Engineer: The target is a DUF1284 domain-containing protein from Caldicellulosiruptor.

Target sequence: MNRNKVPIILRAHHLLCFLGFRGLGYSKEFVENFKSIYKRVYLGNSYIKVVSFPDKICRCCPNLTAAGCRFEDKVKMYDEKVIELLKVYGLSDLEDVLPSEAYSALKKALPQQLESICRTCEWFALGFCRESFYRKDLWKNG

Starting minibinder sequence: MSPGEKRSYTRELDALERKNRSNAQIRALVRMGRKIIRSASGSGESSADQVELVLDYIRELEAQQ

Structure prediction before any mutation:
Amino acid sequence: MNRNKVPIILRAHHLLCFLGFRGLGYSKEFVENFKSIYKRVYLGNSYIKVVSFPDKICRCCPNLTAAGCRFEDKVKMYDEKVIELLKVYGLSDLEDVLPSEAYSALKKALPQQLESICRTCEWFALGFCRESFYRKDLWKNG
Amino acid sequence: MSPGEKRSYTRELDALERKNRSNAQIRALVRMGRKIIRSASGSGESSADQVELVLDYIRELEAQQ
């Protein structure tokens, strides 16, 4: 059954962004695209390939350029930190991953570890991501 | 979003920022509201809904203070 579907490409830090999503974003187009992927991945548990480069969410982002995200060095570092946590907590196969497996691994991290990854994100001050990191009972996957 | 709506929302966001200068969450929401307003087109009715959602979150935070 899995072999009949190609996994959704997802850059790793977007797993954390789903936890903080409250319907807000850069534009209507960004929010609609984000919500579509959120429904398939976070709510629908569709298989993903975890990567550290721009994905379909980035495609509608105003920060995307021909060379990648305007903040690519920063967001790639977020991706790498999330990938390291996934591996530390037992998820070594990133090519064909159920989101539930990824979130189960991330639940094992201390909230402070999750927070330290995203602290420099321009949206972190909104508080929604922090709320979710400290309230794992609110997670809808994992 | 009409130019009048943009001006009205901007004034409201500016006032909320001034009233809540010490609240980093409110300032971040104000910045998001401004970005939504800047990107809104004349046919962007749902952009007004996005700004209203920002305002609702700010009001919730004010109520908690």

Analyst: All structures and binding outcomes here are computed predictions, not measurements.

Engineer: What does R31→Y do in the binder's second helix?

Analyst: Predicted binding is about the same. Arginine only grazes target A125, and tyrosine only grazes target E122. Binder M32 gains contact with E122, but the starting design remains the incumbent.

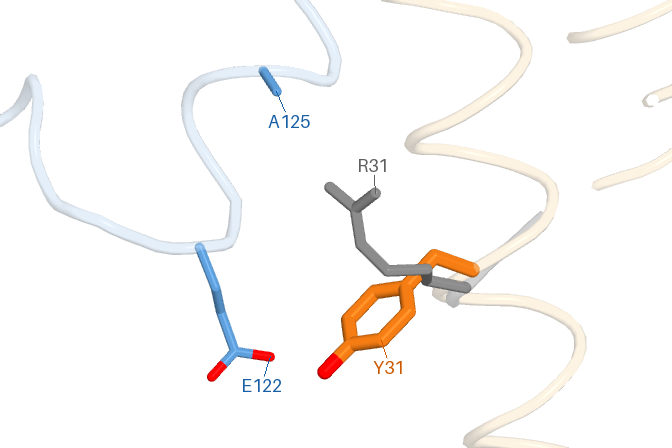
Binder edit R31→Y near target E122 and A125, with the old side chain gray, the new one orange and target residues blue. These views use one predicted model apiece and draw its polar contacts as dashes; the discussion ignores those that don't recur across predictions.

Engineer: And Q50→N, in the third helix?

Analyst: It comes out far behind in the prediction. Binder Q50 hydrogen-bonds to the backbone of target G23, whereas the variant has no reliable placement on the target. Asparagine keeps the amide but is one carbon shorter, so it may fail to reach.

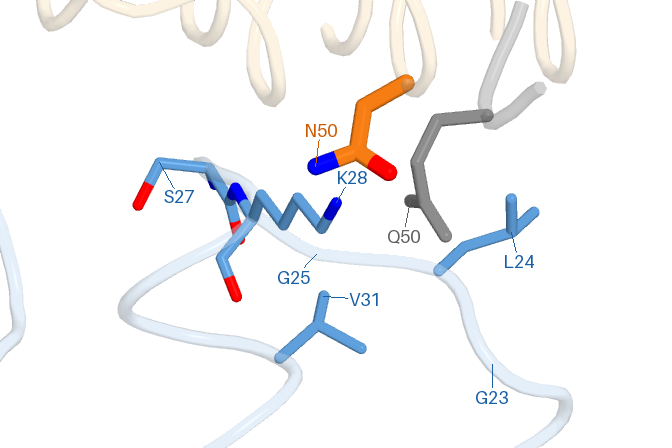
Q50→N beside target G23, L24, G25 and V31.

Engineer: How does A24→S fare in the second helix?

Analyst: It is predicted to be tolerated, with no advantage. Alanine brushes target A125, while serine finds no consistent partner. Binder Q50 picks up contact with target V31, but the incumbent stays.

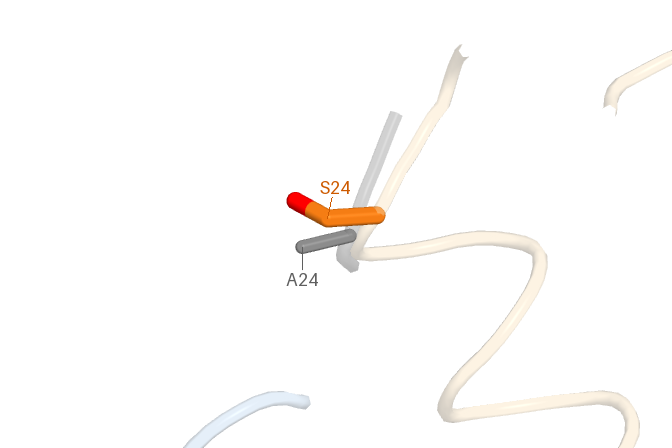
A24→S, with no target residue close enough to be drawn.

Engineer: What about Q50→E?

Analyst: Predicted binding is much weaker, and the complex cannot be modelled with confidence. Glutamate has glutamine's length, but its charged carboxylate cannot donate a hydrogen bond. That suggests the original link to the backbone of target G23 needs a donor.

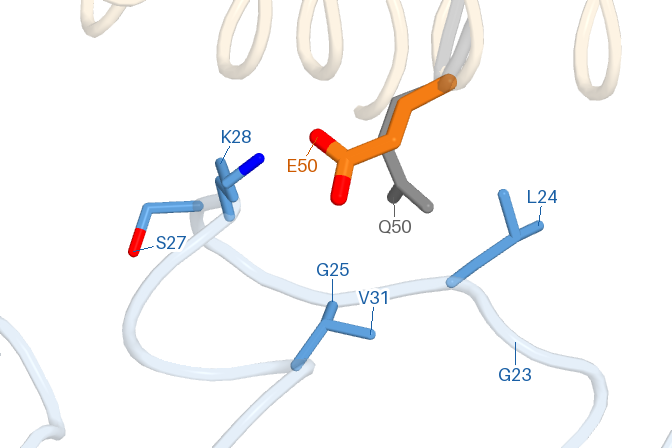
Q50→E laid onto the earlier design's pose, near target G23, G25, S27 and K28.

Engineer: What happens with Q25→V in the second helix?

Analyst: The variant is a poorer predicted binder. Glutamine rests against target L126 and hydrogen-bonds to its backbone; with valine, the binder's placement is uncertain. A short, nonpolar side chain cannot make that bond, which probably contributes.

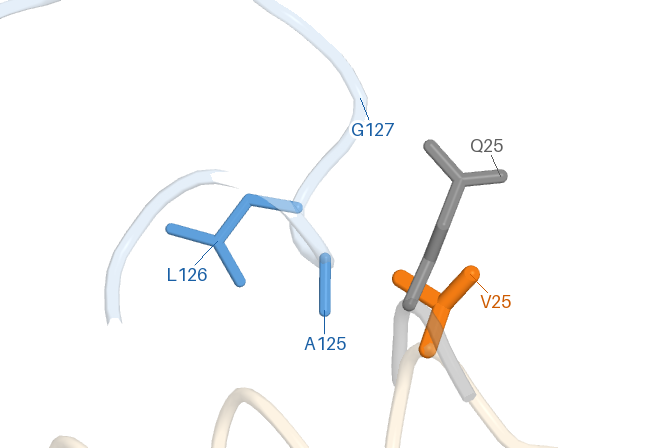
Q25→V beside target A125, L126 and G127.

Engineer: And Y57→D in the third helix?

Analyst: The modelled interface deteriorates sharply. Tyrosine lies against target L24 and F128 and hydrogen-bonds to the backbone of target R22. Aspartate yields no dependable complex, plausibly because it puts a small, charged group beside hydrophobic side chains.

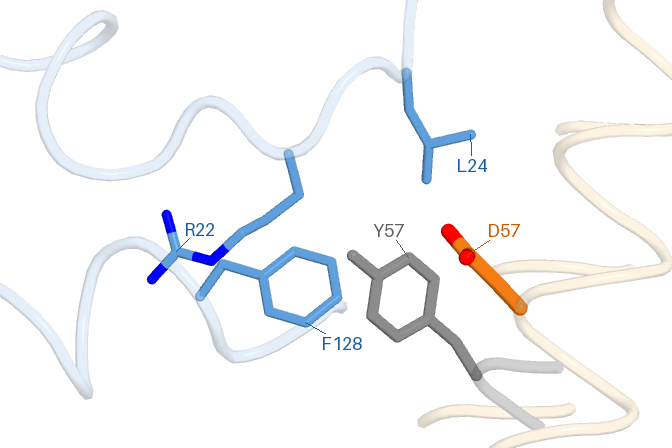
Y57→D with target R22, L24 and F128.

Engineer: What does A24→M do?

Analyst: It comes out level with the incumbent and is not kept. Methionine, like alanine, only skims target A125, and a new salt bridge between binder D49 and target K28 brings no net gain. With serine also tolerated, binder position 24 appears peripheral.

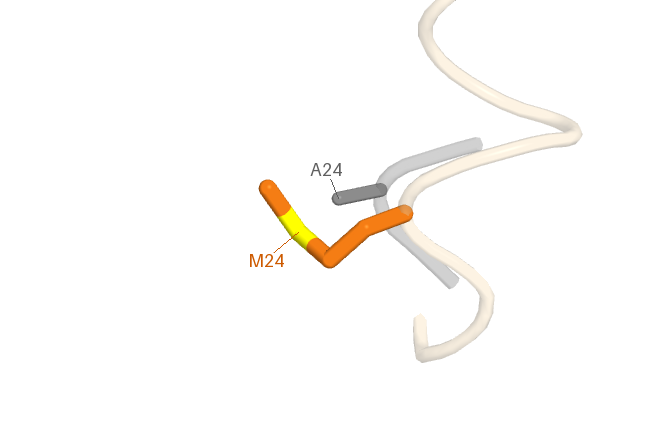
A24→M, with no target residue near enough to appear.

Engineer: How about Q50→T?

Analyst: That edit is predicted to be damaging. The model no longer settles on a convincing complex. Threonine can donate a hydrogen bond but is probably too short to reach target G23 as glutamine does. Together, the edits here suggest that both length and a donor matter.

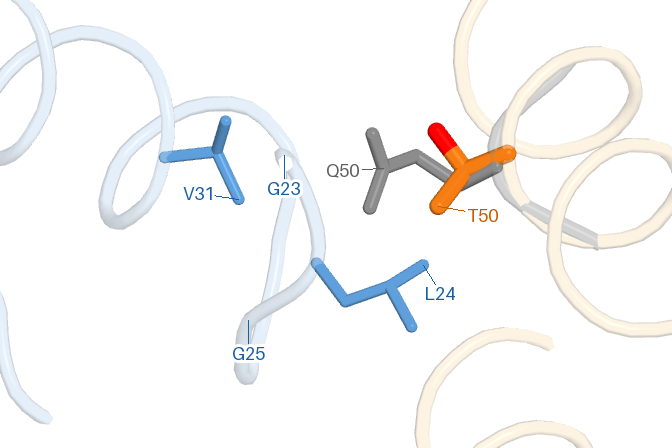
Q50→T laid onto the earlier design's pose, beside target G23, L24, G25 and V31.

Engineer: What happens with Q25→R?

Analyst: Predicted binding is stronger, and this becomes the incumbent. Arginine preserves both the packing and the backbone hydrogen bond with target L126, then adds contact with target G127 and a salt bridge to target E131. Its long, positively charged side chain seems to do glutamine's job while also reaching a nearby acid.

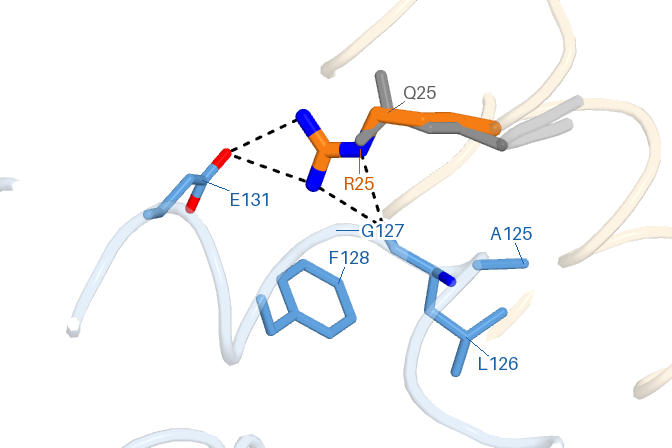
Q25→R with target L126, G127 and E131.

Engineer: And S46→D, in the loop between the second and third helices?

Analyst: The prediction is essentially unchanged, so serine stays. Serine sits against target K28, whereas aspartate only brushes it and forms no salt bridge despite the opposite charges. Binder Q50 also loses a hydrogen bond that it makes to the backbone of target G25 in the incumbent.

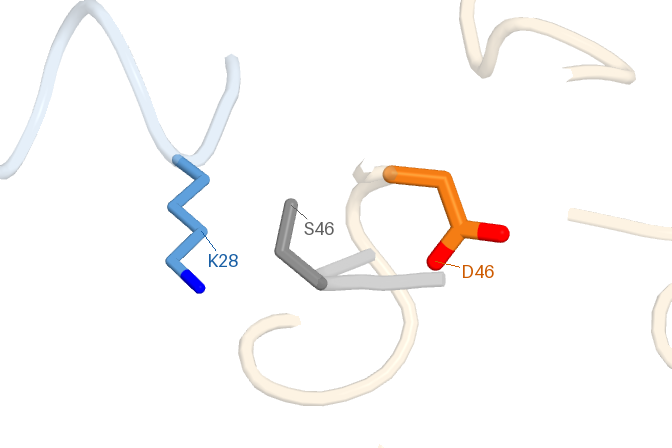
S46→D beside target K28.

Engineer: How does R25→A fare?

Analyst: It falls far behind in the prediction, with no trustworthy bound arrangement. A methyl group cannot reproduce arginine's hydrogen bond to target L126 or its salt bridge to target E131. Alongside the valine result, this points to a need for a long, polar side chain.

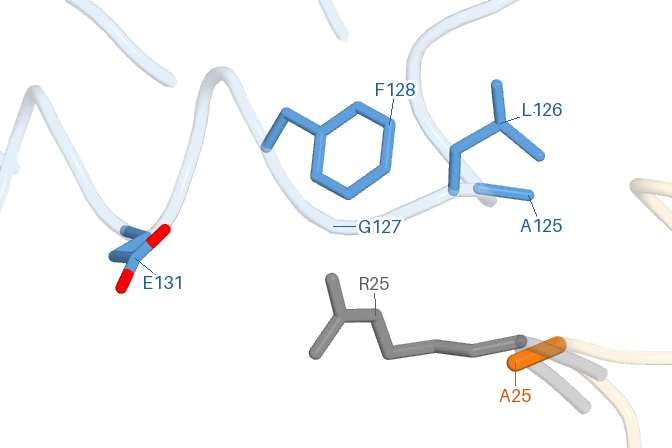
R25→A with target L126, G127 and E131.

Engineer: What about Y57→M?

Analyst: It is predicted to be tolerated, though tyrosine stays. In the incumbent, tyrosine contacts target R22, L24 and F128. Methionine keeps that packing but gives up the hydrogen bond to the R22 backbone. Set against aspartate, this suggests that hydrophobic coverage matters more here than the bond.

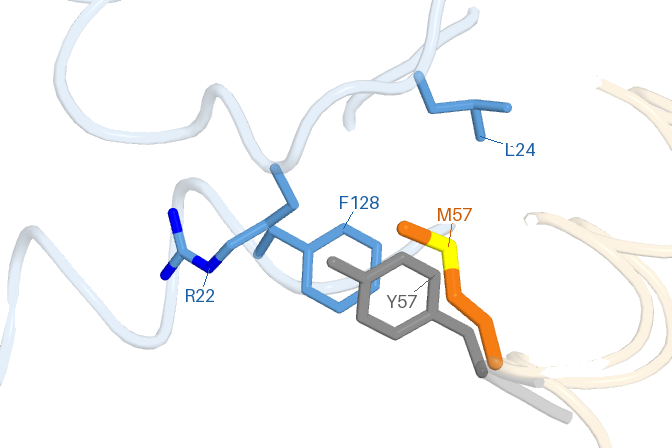
Y57→M with target R22, L24 and F128.

Engineer: What does A28→L do in the second helix?

Analyst: It makes a much poorer predicted binder. Alanine fits against target A125, while the leucine variant cannot be placed reliably. The binder's helix probably approaches the target too closely here to accommodate the larger side chain.

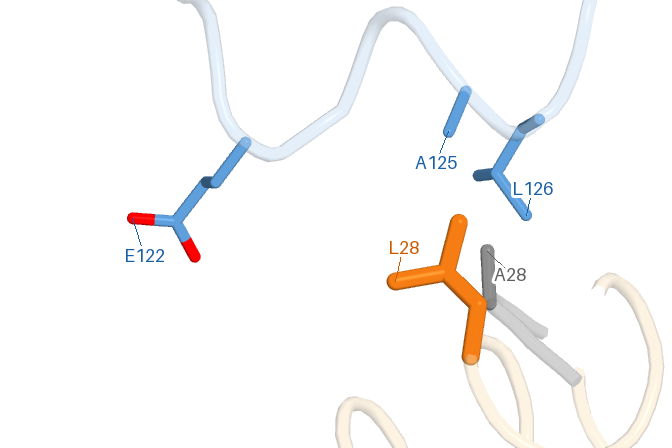
A28→L near target E122, A125 and L126.

Engineer: And V54→W in the third helix?

Analyst: Predicted binding is far weaker. Valine makes only light contact with target L24, and tryptophan leaves the binding arrangement unresolved. A light contact need not mean spare room: the bulky ring may crowd the target or disturb the binder's own packing.

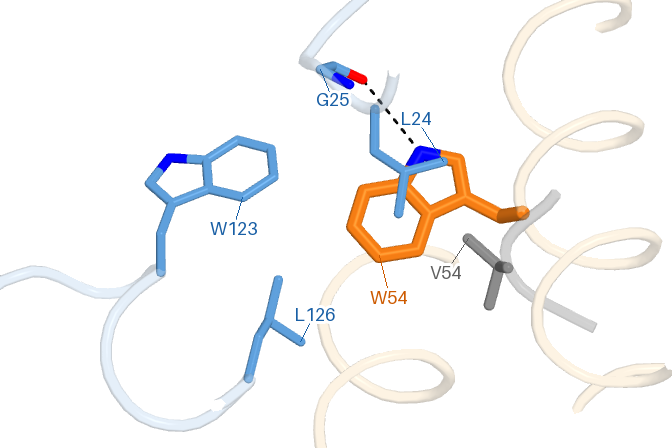
V54→W near target L24, G25, W123 and L126.

Engineer: How does L29→F fare in the second helix?

Analyst: The modelled interface improves, and F29 joins R25 in the incumbent. Leucine contacts target L126, while phenylalanine also reaches target F128, so the ring seems to cover this hydrophobic patch better. Neighbors shift too: binder M32 gains target L126, binder Q50 gains target L24 and S27, and binder Y57 loses its packing against target R22 and L24.

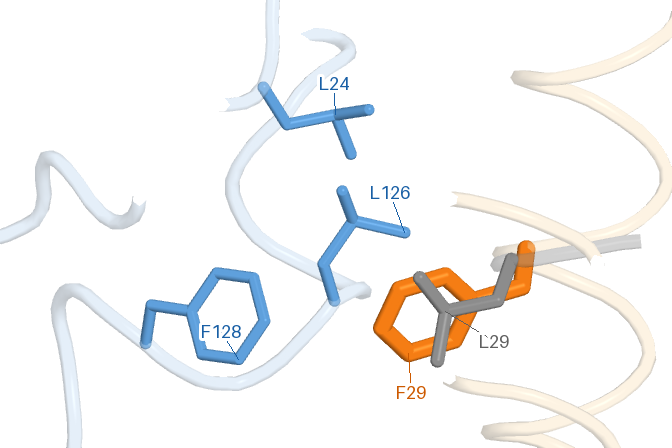
L29→F with target L24, L126 and F128.

Engineer: What about S39→L, further along that helix?

Analyst: It comes out ahead in the prediction and is carried forward. Serine touches target P62; leucine lies against both P62 and target Y26. Binder K35 also gains contact with Y26, although binder M32 loses target L126 and binder Q50 loses target S27. The proline and tyrosine rings likely suit a larger nonpolar partner.

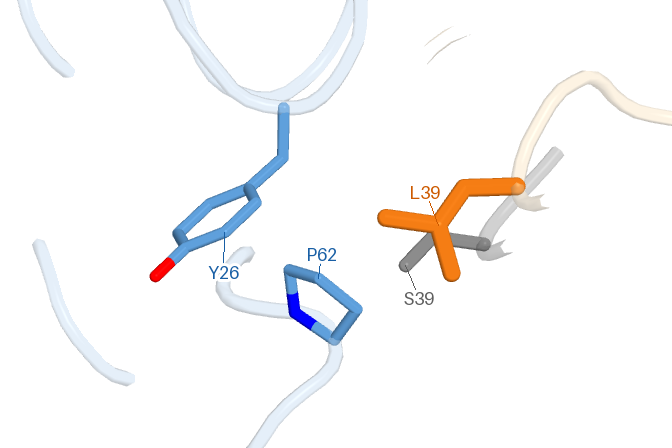
S39→L beside target Y26 and P62.

Engineer: What happens with F29→H?

Analyst: Predicted binding is weaker, so phenylalanine stays. Histidine retains contact with target L126 but loses target F128, while binder Y57 regains packing against target R22. A ring alone appears insufficient, since the smaller, more polar one covers less of the patch.

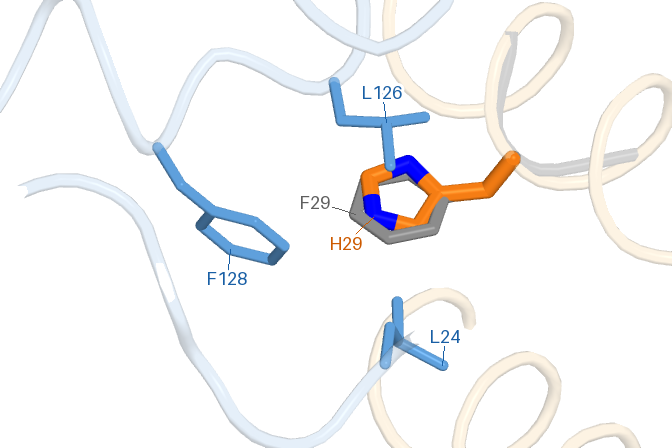
F29→H with target L24, L126 and F128.

Engineer: And L53→I in the third helix?

Analyst: The modelled interface deteriorates, and the edit is dropped. Leucine meets target G23 and L24, but isoleucine meets only L24. Binder R25 also loses target G127, and binder Y57 loses its hydrogen bond to target R22. The isomers are the same size, so branching nearer the backbone probably fits this target loop less well.

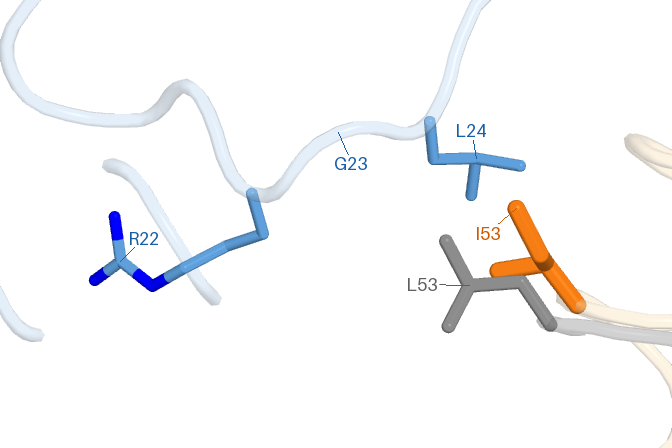
L53→I beside target R22, G23 and L24.

Engineer: What does Y57→F do?

Analyst: Predicted binding holds about steady, and the incumbent stays. Phenylalanine keeps the contact with target F128 but lacks the hydroxyl for bonding to target R22. Elsewhere, binder S46 gains target K28, binder Q50 gains target S27, and binder R25 loses target G127. As with methionine, the hydrogen bond looks dispensable.

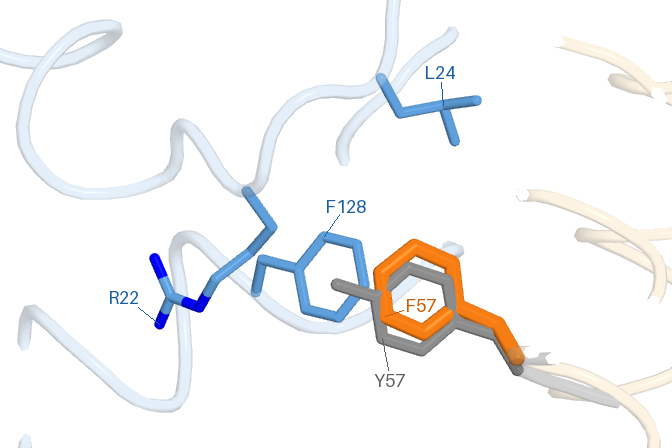
Y57→F with target R22, L24 and F128.

Engineer: Which design is best overall?

Analyst: The one carrying Q25→R/L29→F/S39→L. It is a far better predicted binder than the start, and its interface is modelled with confidence.

Final sequence: MSPGEKRSYTRELDALERKNRSNARIRAFVRMGRKIIRLASGSGESSADQVELVLDYIRELEAQQ

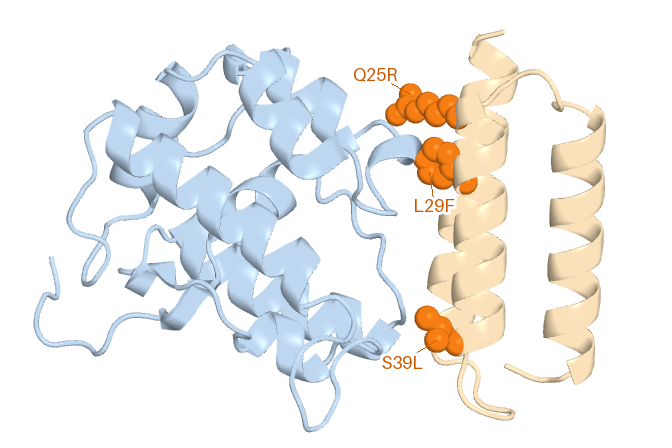
The whole final complex, with the target pale blue, the binder pale orange and side chains that differ from the start as orange spheres.

Engineer: What does this target want from a binder?

Analyst: On the binder's second helix, the predictions favor arginine at 25, bonding to the backbone of target L126 and pairing with target E131. They favor phenylalanine at 29 against target L126 and F128, leucine at 39 against target Y26 and P62, and a small residue at 28 facing target A125. Binder M32, K35 and I36 add contacts around target E122, W123 and Y26, including a salt bridge from K35 to E122, though no trial tests those positions.

On the third helix, they favor glutamine at 50, bonding to the backbone of target G23 and G25, and leucine at 53 against the same loop. Binder position 57 appears to need a sizeable hydrophobic side chain against target F128, with tyrosine, phenylalanine and methionine about equal.

Binder positions 24, 31 and 46 tolerate the edits tried but offer no predicted gain. The predictions argue against short nonpolar residues at 25, much added bulk at 28 or 54, histidine at 29, a shorter or acidic residue at 50, isoleucine at 53 and aspartate at 57.